# Substitutions in a minibinder against the toxin RelE

The target was the addiction module toxin RelE from Atopobiaceae.

Target sequence: MAYDVTYTEPAELDKERIVAYLVLEKQSRQAAERFLADVDHVVENLANMPKTYSAVTDGRAAEAGYRKAGFSSYVALYRVLDKTVEIDRIFHAKQDYARLL

Starting binder sequence: NDDEGLTEEEKRADVRKIARVLLRYIRRQFAAEGLPFNSDPDEIEEELVDFLLGPDEAEKLEKIVARPREAAQ

Here is the predicted structure of the unmutated complex.
């Protein structure tokens, strides 16, 4: 049985801001298309294999049970809950995600 | 027949996904500032689709994004 994958409001905002940046600032619809397709692939993997990506190992994020799924230059922080996967944030890989939680 | 890989309708559908995300972003900016969104969102979405399919012109994008403010005359 596949898990339901949901986004928190902050995760939706993160996705929207990244797409807006890629289209409006970088003027690259191809990068935006790639980003959205990569997100779709991560969501599909999470629905089928929610623990396939690494657990976060230190800090408050580890204590809260976060896992991280890397794709291209981005990371999705998520948790596995009862029958759902909740994506809480999406960051550029160079960012300190611990400060954004 | 697969040099492009997509029909015109498929290209519009892919681009519309981006346009919808951009529209949500723009509307959130209006809501965050307490501004009314003075345009039909479906019309703005279609203009964003057309912009994304056409040549990149920053001036055209600026006009699309500014339109919901213009009815405040």
């Amino acid at each position: 049985m596949a898990y339901d994958v949901t986004y928190t409001e902050p995760a939706e905002l993160d996705k929207e801001r990244i797409v807006a940046y890629l289209v409006l600032e970088k003027q690259s619809r191809q990068a935006a298309e790639r980003f959205l397709a990569d997100v779709d692939h991560v969501v599909e993997n999470l629905a089928n294999m929610p623990k396939t990506y690494s657990a976060v190992t230190d800090g408050r994020a580890a204590e809260a049970g976060y896992r991280k799924a890397g794709f291209s230059s981005y990371v999705a922080l998520y948790r596995v809950l009862d029958k759902t996967v909740e994506i809480d944030r999406i960051f550029h890989a160079k960012q300190d995600y611990a400060r954004l939680l | 027949n697969d040099d492009e890989g997509l029909t015109e309708e498929e290209k519009r559908a892919d681009v519309r996904k981006i346009a919808r995300v951009l529209l949500r972003y723009i509307r959130r900016q209006f809501a965050a500032e307490g501004l009314p969104f003075n345009s039909d969102p479906d019309e703005i979405e279609e203009e964003l689709v057309d912009f994304l399919l056409g040549p990149d012109e920053a001036e055209k994008l600026e006009k699309i994004v500014a339109r919901p403010r213009e009815a405040a005359q």

All structures and binding effects described here were predicted by computation, and none was measured.

Mutant 1. Leu22 in the binder's first helix, which rested against target Val19, Ala20 and Val23, was changed to Glu. The prediction was a large impairment, and the starting design was retained. Glu22 could not be placed reliably, but a charged carboxylate probably suited this nonpolar patch poorly.

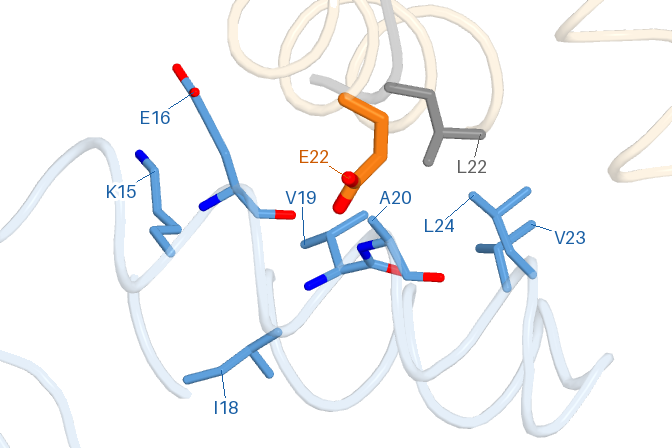
Leu22 to Glu, overlaid on the earlier design's pose near target Val19, Ala20 and Val23, with the old side chain gray, the new one orange and target residues blue. Only one of the repeated predictions is pictured each time, with dashes for its possible hydrogen bonds; a bond that most other predictions lack is treated as absent in the text.

Mutant 2. Binder Tyr25, a first-helix residue lying against target Glu16, Arg17 and Ala20, was changed to Arg. Binding was expected to fall, and the substitution was dropped. The new contacts were uncertain. Although Arg could in principle pair with target Glu16, it may have been repelled by the adjacent Arg17.

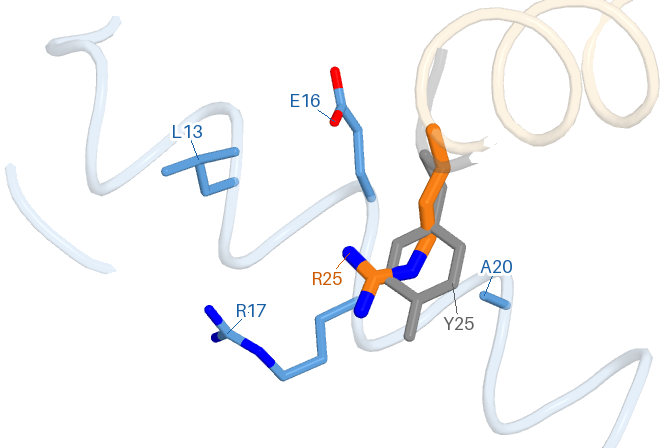
Tyr25 to Arg, with target Leu13, Glu16, Arg17 and Ala20.

Mutant 3. Binder Leu22, in contact with target Val19, Ala20 and Val23, was changed to Trp. This yielded a binder predicted to grip less firmly than the starting design, which remained the best so far. No dependable arrangement emerged for Trp22. Its ring may have been too bulky, suggesting that size mattered here as well as nonpolar character.

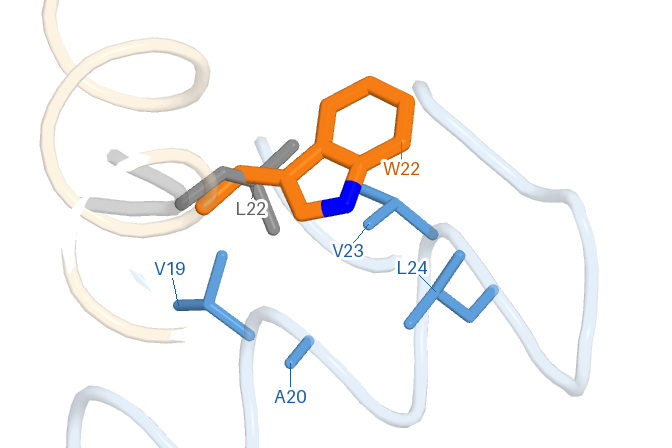
Leu22 to Trp, with target Val19, Ala20, Val23 and Leu24.

Mutant 4. Binder Ile18, which met target Ala32 and Glu33 from the first helix, was changed to Val. Predicted binding improved greatly, and this became the best design so far. Val18 kept both contacts and added target Leu36, while binder Arg24 settled against target Glu16. The shorter side chain plausibly let the helix seat more closely, although binder Asp14 now lay near the like charge of target Glu33.

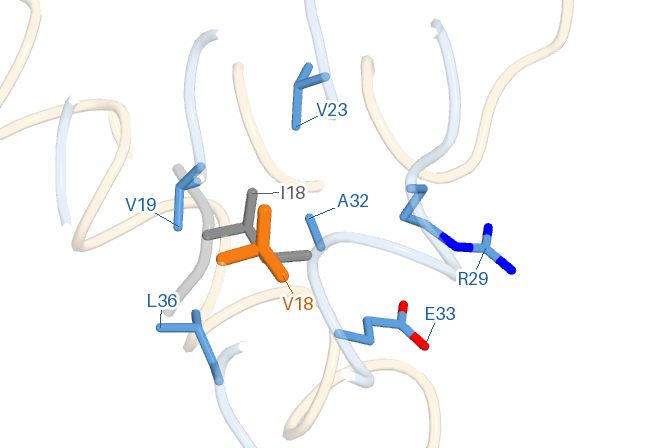
Ile18 to Val, with target Ala32, Glu33 and Leu36.

Mutant 5. Binder Val15 in the first helix was changed to Ala, and Leu53 in the second to Met. Val15 had leaned on target Arg29, which Leu53 only grazed. The predicted result was no real change, and the pair was not kept. Ala15 brushed target Glu33, and Met53 remained marginal at Arg29. Binder Asp14 gained contact with target Glu33 while binder Leu52 lost target Val23, so small effects may have cancelled.

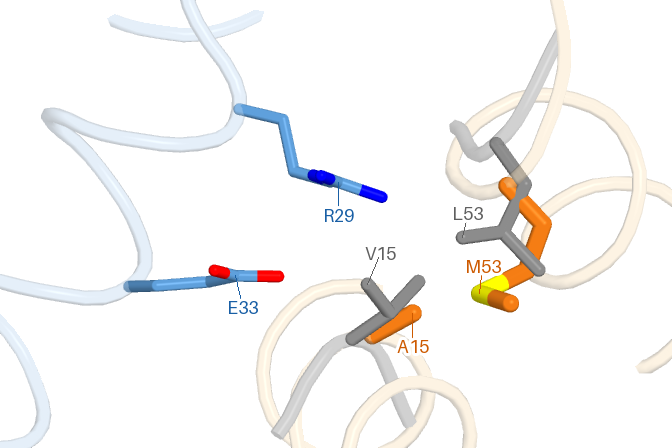
Val15 to Ala and Leu53 to Met, with target Arg29 and Glu33.

Mutant 6. Binder Val15 was changed to Met, and second-helix Leu52 to Lys. Both had touched target Arg29; Leu52 also hydrogen-bonded to it through the backbone and lay against target Val23. Binding was expected to fall sharply, and both substitutions were discarded. Met15 reached target Arg29 and Glu33, and binder Leu48 made a backbone hydrogen bond to Arg29, but Lys52 held no lasting contact. Losing the leucine was a plausible cause, though its effect was not isolated.

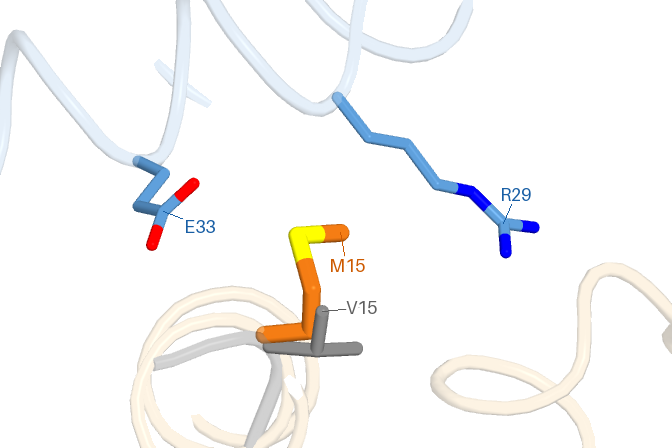
Val15 to Met, with target Arg29 and Glu33.

Mutant 7. Binder Arg24 in the first helix was changed to His, and loop residue Glu57 to Pro. Arg24 had formed a salt bridge with target Glu16 near the positive charge of target Lys15, whereas Glu57 had no stable partner. The mutant was predicted to grip less firmly than the best design so far and was set aside. His24 still touched Glu16 but without the salt bridge, and binder Leu52 no longer packed against target Arg29. Either the lost charge pair or a loop stiffened by proline could have been responsible.

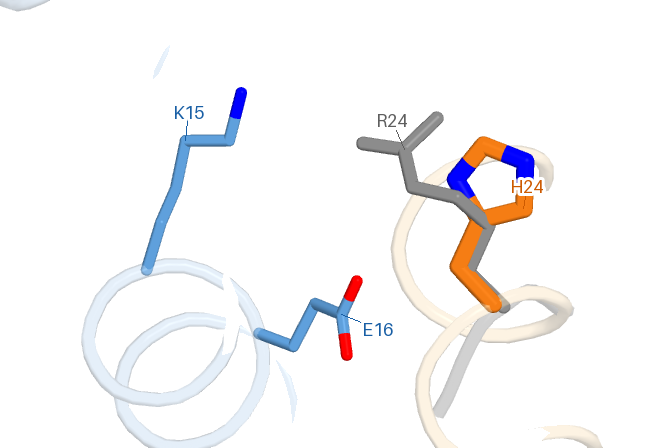
Arg24 to His, with target Lys15 and Glu16.

Mutant 8. Binder Phe51, a second-helix residue in faint contact with target Val23, was changed to Tyr. Predicted binding held, and Phe was retained. Binder Tyr51 and Gly54 made backbone hydrogen bonds to target Arg29, and binder Asp56 also reached it. These gains may have been offset as binder Val15 parted from target Arg29 and binder Leu52 from target Val23.

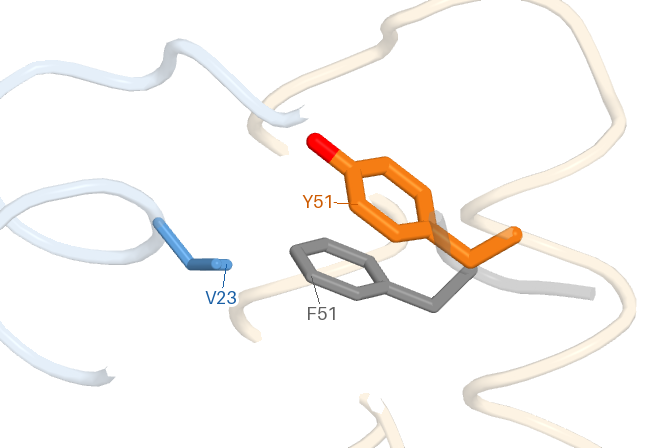
Phe51 to Tyr, with target Val23.

Mutant 9. Binder Arg28 in the first helix was changed to Ala. It had formed salt bridges with target Glu9 and Glu16 and lain along Leu13 and Glu16. The model indicated an impairment, so Arg stayed. Ala28 only skimmed target Leu13 and Glu16, and a salt bridge between binder Lys17 and target Asp40 also disappeared. This acidic patch apparently called for a long, positively charged side chain.

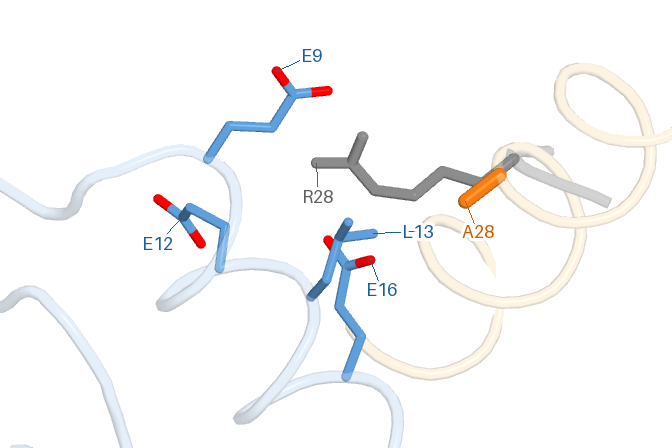
Arg28 to Ala, with target Glu9, Glu12, Leu13 and Glu16.

Mutant 10. In the binder's first helix, Asp14 was changed to Lys and Tyr25 to Leu. Asp14 had sat near the negative charge of target Glu33, and Tyr25 against target Glu16 and Ala20. Binding was expected to rise, and both substitutions were carried forward. Lys14 formed a salt bridge with Glu33, Leu25 kept Glu16, and binder Leu22 regained target Val19, although packing at target Leu36 and Arg29 diminished. Turning repulsion into attraction probably helped, but the share due to Leu25 could not be separated.

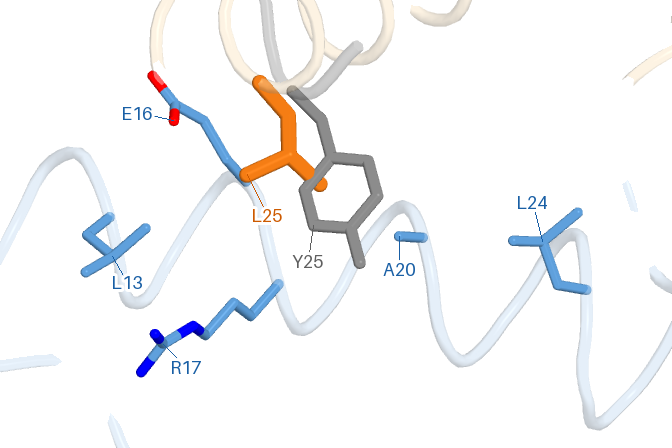
Tyr25 to Leu, with target Glu16, Arg17 and Ala20.

Mutant 11. Binder Arg28, paired with target Glu9 and Glu16, was changed to Met, and loop residue Asp56, which scarcely reached target Gln27, to His. The resulting binder was predicted to grip far less firmly than the best design so far and was discarded. Met28 made no salt bridges and only grazed target Leu13 and Glu16. His56 hydrogen-bonded with target Val23 and Gln27 and also touched Arg29. The loss of the arginine's charge probably outweighed any benefit from these loop contacts.

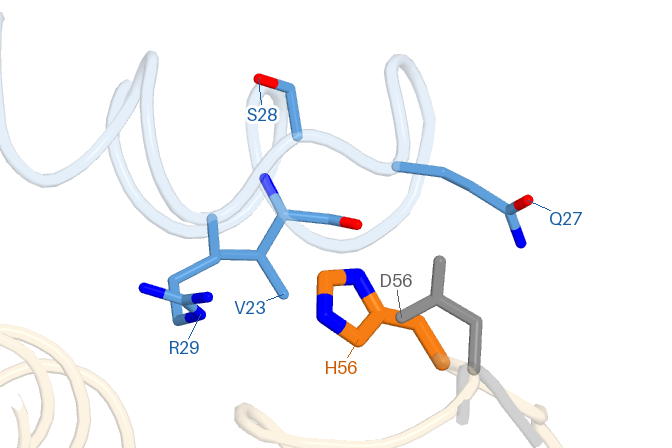
Asp56 to His, with target Val23, Gln27, Ser28 and Arg29.

Mutant 12. Binder Val18, seated on target Ala32 and Glu33, was changed to Leu, and third-helix Leu61, on target Leu24, to Pro. Predicted binding worsened greatly, and neither was kept. Leu18 added target Arg29 and Leu36, and Pro61 still touched Leu24, but binder Leu22 lost target Val19 and binder Arg24 lost a salt bridge with target Glu12. The larger residue may have displaced the first helix, or proline, which lacks a backbone amide hydrogen, may have disturbed the third.

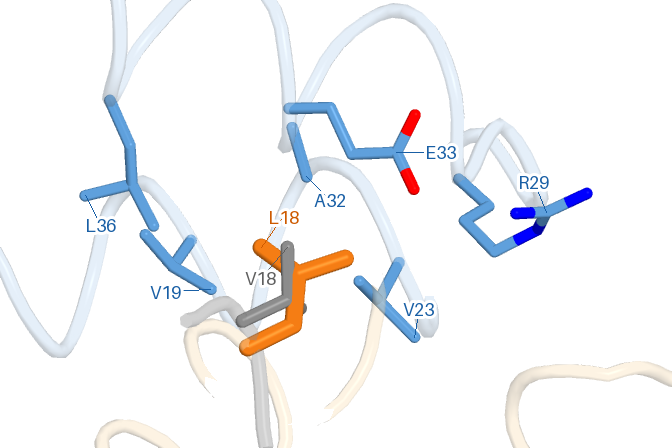
Val18 to Leu, with target Arg29, Ala32, Glu33 and Leu36.

Mutant 13. Binder Val18 was changed to Trp and Arg28 to Tyr. The former had touched target Ala32 and Glu33, and the latter Glu9, Leu13 and Glu16. The computed outcome was a large impairment, and the pair was dropped. The binder shifted on the target, with Trp18 now against target Lys15, Glu16, Val19 and Leu36, and Tyr28 without a persistent partner. The ring probably did not fit the valine's site, while the salt bridges that might have held the helix in place were gone.

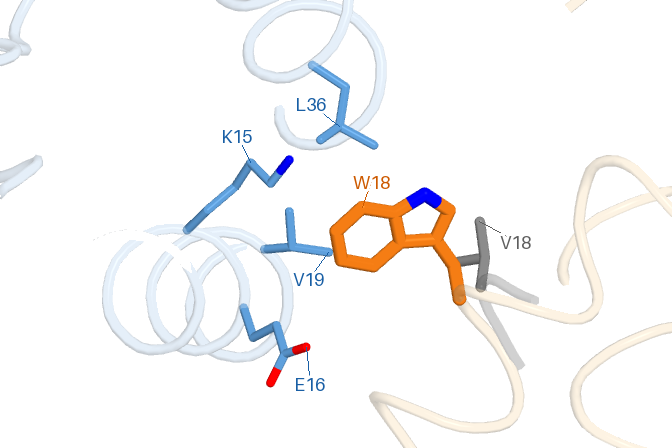
Val18 to Trp, with the old binder overlaid on the new pose beside target Lys15, Glu16, Val19 and Leu36.

Mutant 14. Binder Val15, resting on target Arg29, was changed to Glu. Binding was expected to fall steeply, and the substitution was rejected. Glu15 gave up that contact and lay close to target Glu33, making repulsion between the two carboxylates the likely reason.

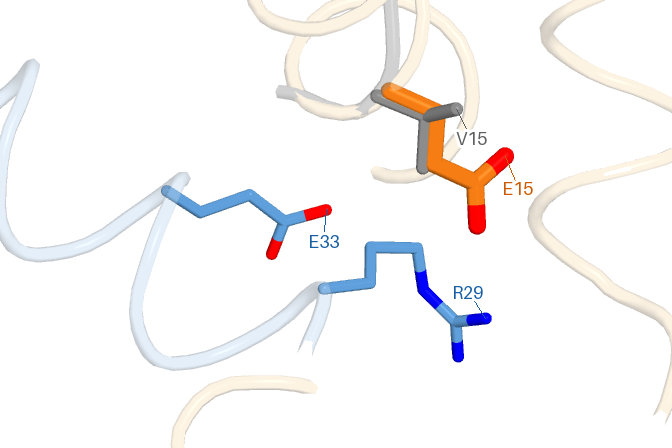
Val15 to Glu, with target Arg29 and Glu33.

Mutant 15. Binder Gln29, a first-helix residue with no sustained target contact, was changed to Thr. The mutant was predicted to grip about as firmly as the best design so far and was not adopted. Thr29 likewise stayed out of the interface, which probably explained the indifference.

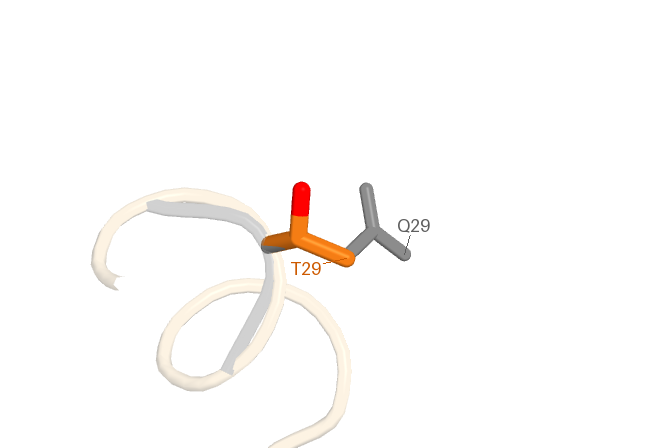
Gln29 to Thr, with no target residue near enough to be drawn.

Mutant 16. Binder Val15, still against target Arg29, was changed to Ala, this time alone. Predicted binding improved, giving a new best design so far. Ala15 made a backbone hydrogen bond to target Glu33, binder Leu52 and Leu53 closed onto target Arg29, and binder Asn1 hydrogen-bonded to target Gln30, although binder Lys17 lost its salt bridge with target Asp40. The small side chain may have allowed a closer approach. The neutral result of mutant 5 could have reflected its Met53, or the absence of Lys14 and Leu25.

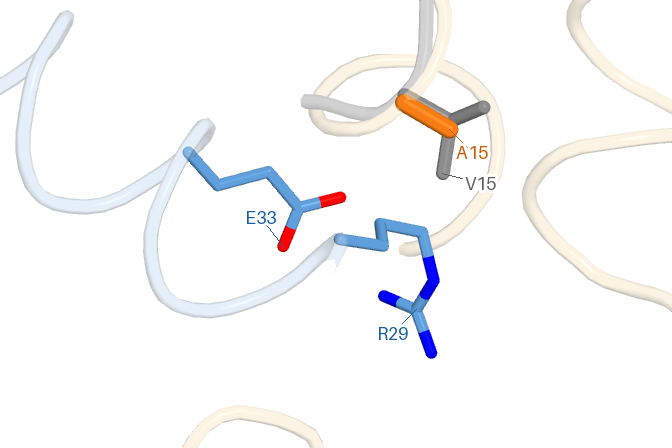
Val15 to Ala, with target Arg29 and Glu33.

Mutant 17. Binder Asp56, by now hydrogen-bonded to target Gln27, was changed to Asn, and Leu61, against target Leu24, to Tyr. Binding was expected to rise, and both were carried forward. Asn56 stayed against Gln27 and hydrogen-bonded to the backbone of target Val23, while Tyr61 kept Leu24 and was joined there by binder Phe51. The amide's ability to donate a hydrogen bond, fuller aromatic cover of Leu24, or both may have contributed.

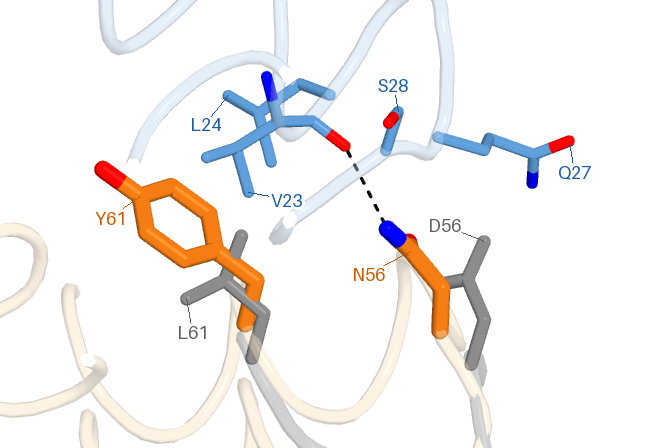
Asp56 to Asn and Leu61 to Tyr, with target Val23, Leu24, Gln27 and Ser28.

Mutant 18. Binder Ala15, hydrogen-bonded to target Glu33, was changed to Glu, and Asn56, engaged with target Val23 and Gln27, to His. The mutant was predicted to hold the target less firmly than the best design so far and was dropped. Glu15 formed a salt bridge with target Arg29 but again lay near Glu33. His56 kept the Val23 bond and spread across target Gln27, Ser28 and Arg29, while binder Asp2 lost target Gln30 and Arg34. Given mutant 14, Glu15 was the likelier cause.

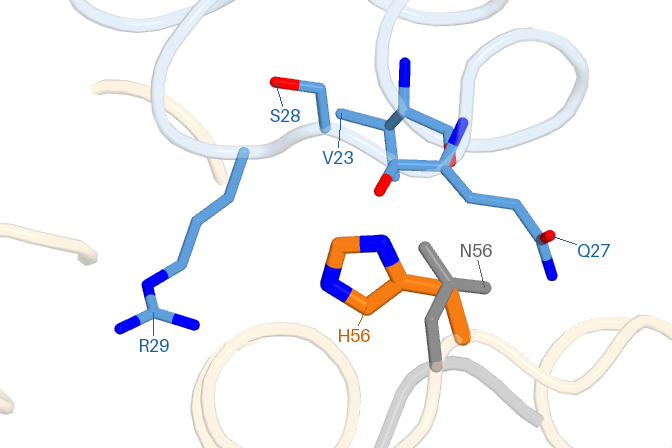
Asn56 to His, with target Val23, Gln27, Ser28 and Arg29.

Mutant 19. Binder Asp2 in the N-terminal loop, which touched target Gln30 and formed a salt bridge with Arg34, was changed to Glu. Predicted binding held steady, and Asp was retained. Glu2 lost the close packing but kept the salt bridge, suggesting that either acid could serve.

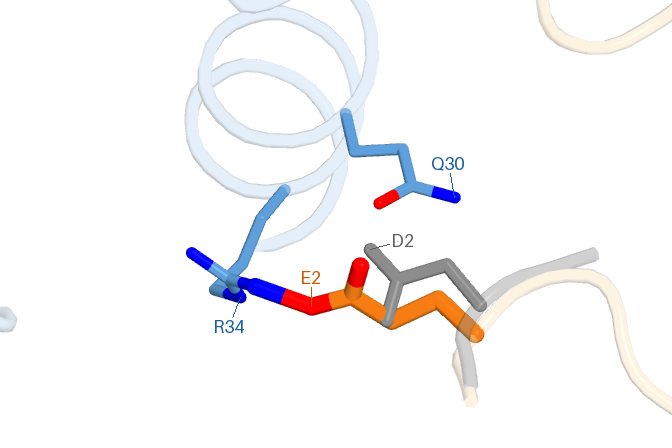
Asp2 to Glu, with target Gln30 and Arg34.

The best design overall was mutant 17, which was predicted to bind far better than the starting design. It carried Asp14 to Lys, Val15 to Ala, Ile18 to Val, Tyr25 to Leu, Asp56 to Asn and Leu61 to Tyr, and its interface was modelled with confidence.

Final binder sequence: NDDEGLTEEEKRAKARKVARVLLRLIRRQFAAEGLPFNSDPDEIEEELVDFLLGPNEAEKYEKIVARPREAAQ

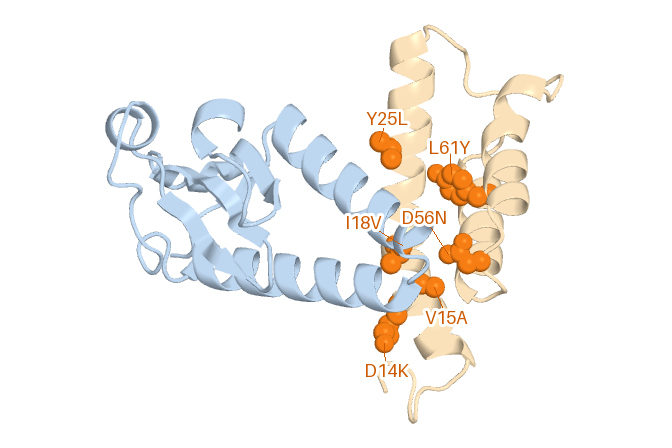
The final complex, with the target pale blue, the binder pale orange and side chains that differ from the start as orange spheres.

The predictions favored a binder whose first helix presented modestly sized nonpolar side chains at its center: Val18 against target Ala32 and Glu33, Leu22 against target Val19 and Ala20, and the smaller Ala15 beside target Glu33. Binder Val21 also lay in this core but was never varied. Positive charges were favored on either side, with binder Arg28 and Arg24 facing the acidic patch of target Glu9 and Glu16, and binder Lys14 facing target Glu33. Of these three, only Arg28 was tested alone.

Paired substitutions gave weaker support for binder Leu25 at target Glu16, Leu52 between target Val23 and Arg29, Asn56 at the backbone of target Val23, and Tyr61 over target Leu24. Binder positions 2, 29 and 51 tolerated the conservative changes tried.

The predictions disfavored Glu at binder position 15 or 22, Trp at 22, Arg at 25 and removal of Arg28. Side chains larger than Val at 18 also fared poorly, although Leu and Trp there, like Lys52 and the prolines at 57 and 61, appeared only in double mutants. Added contacts did not reliably improve predicted binding when they came at the cost of the central fit or the flanking charge pairs.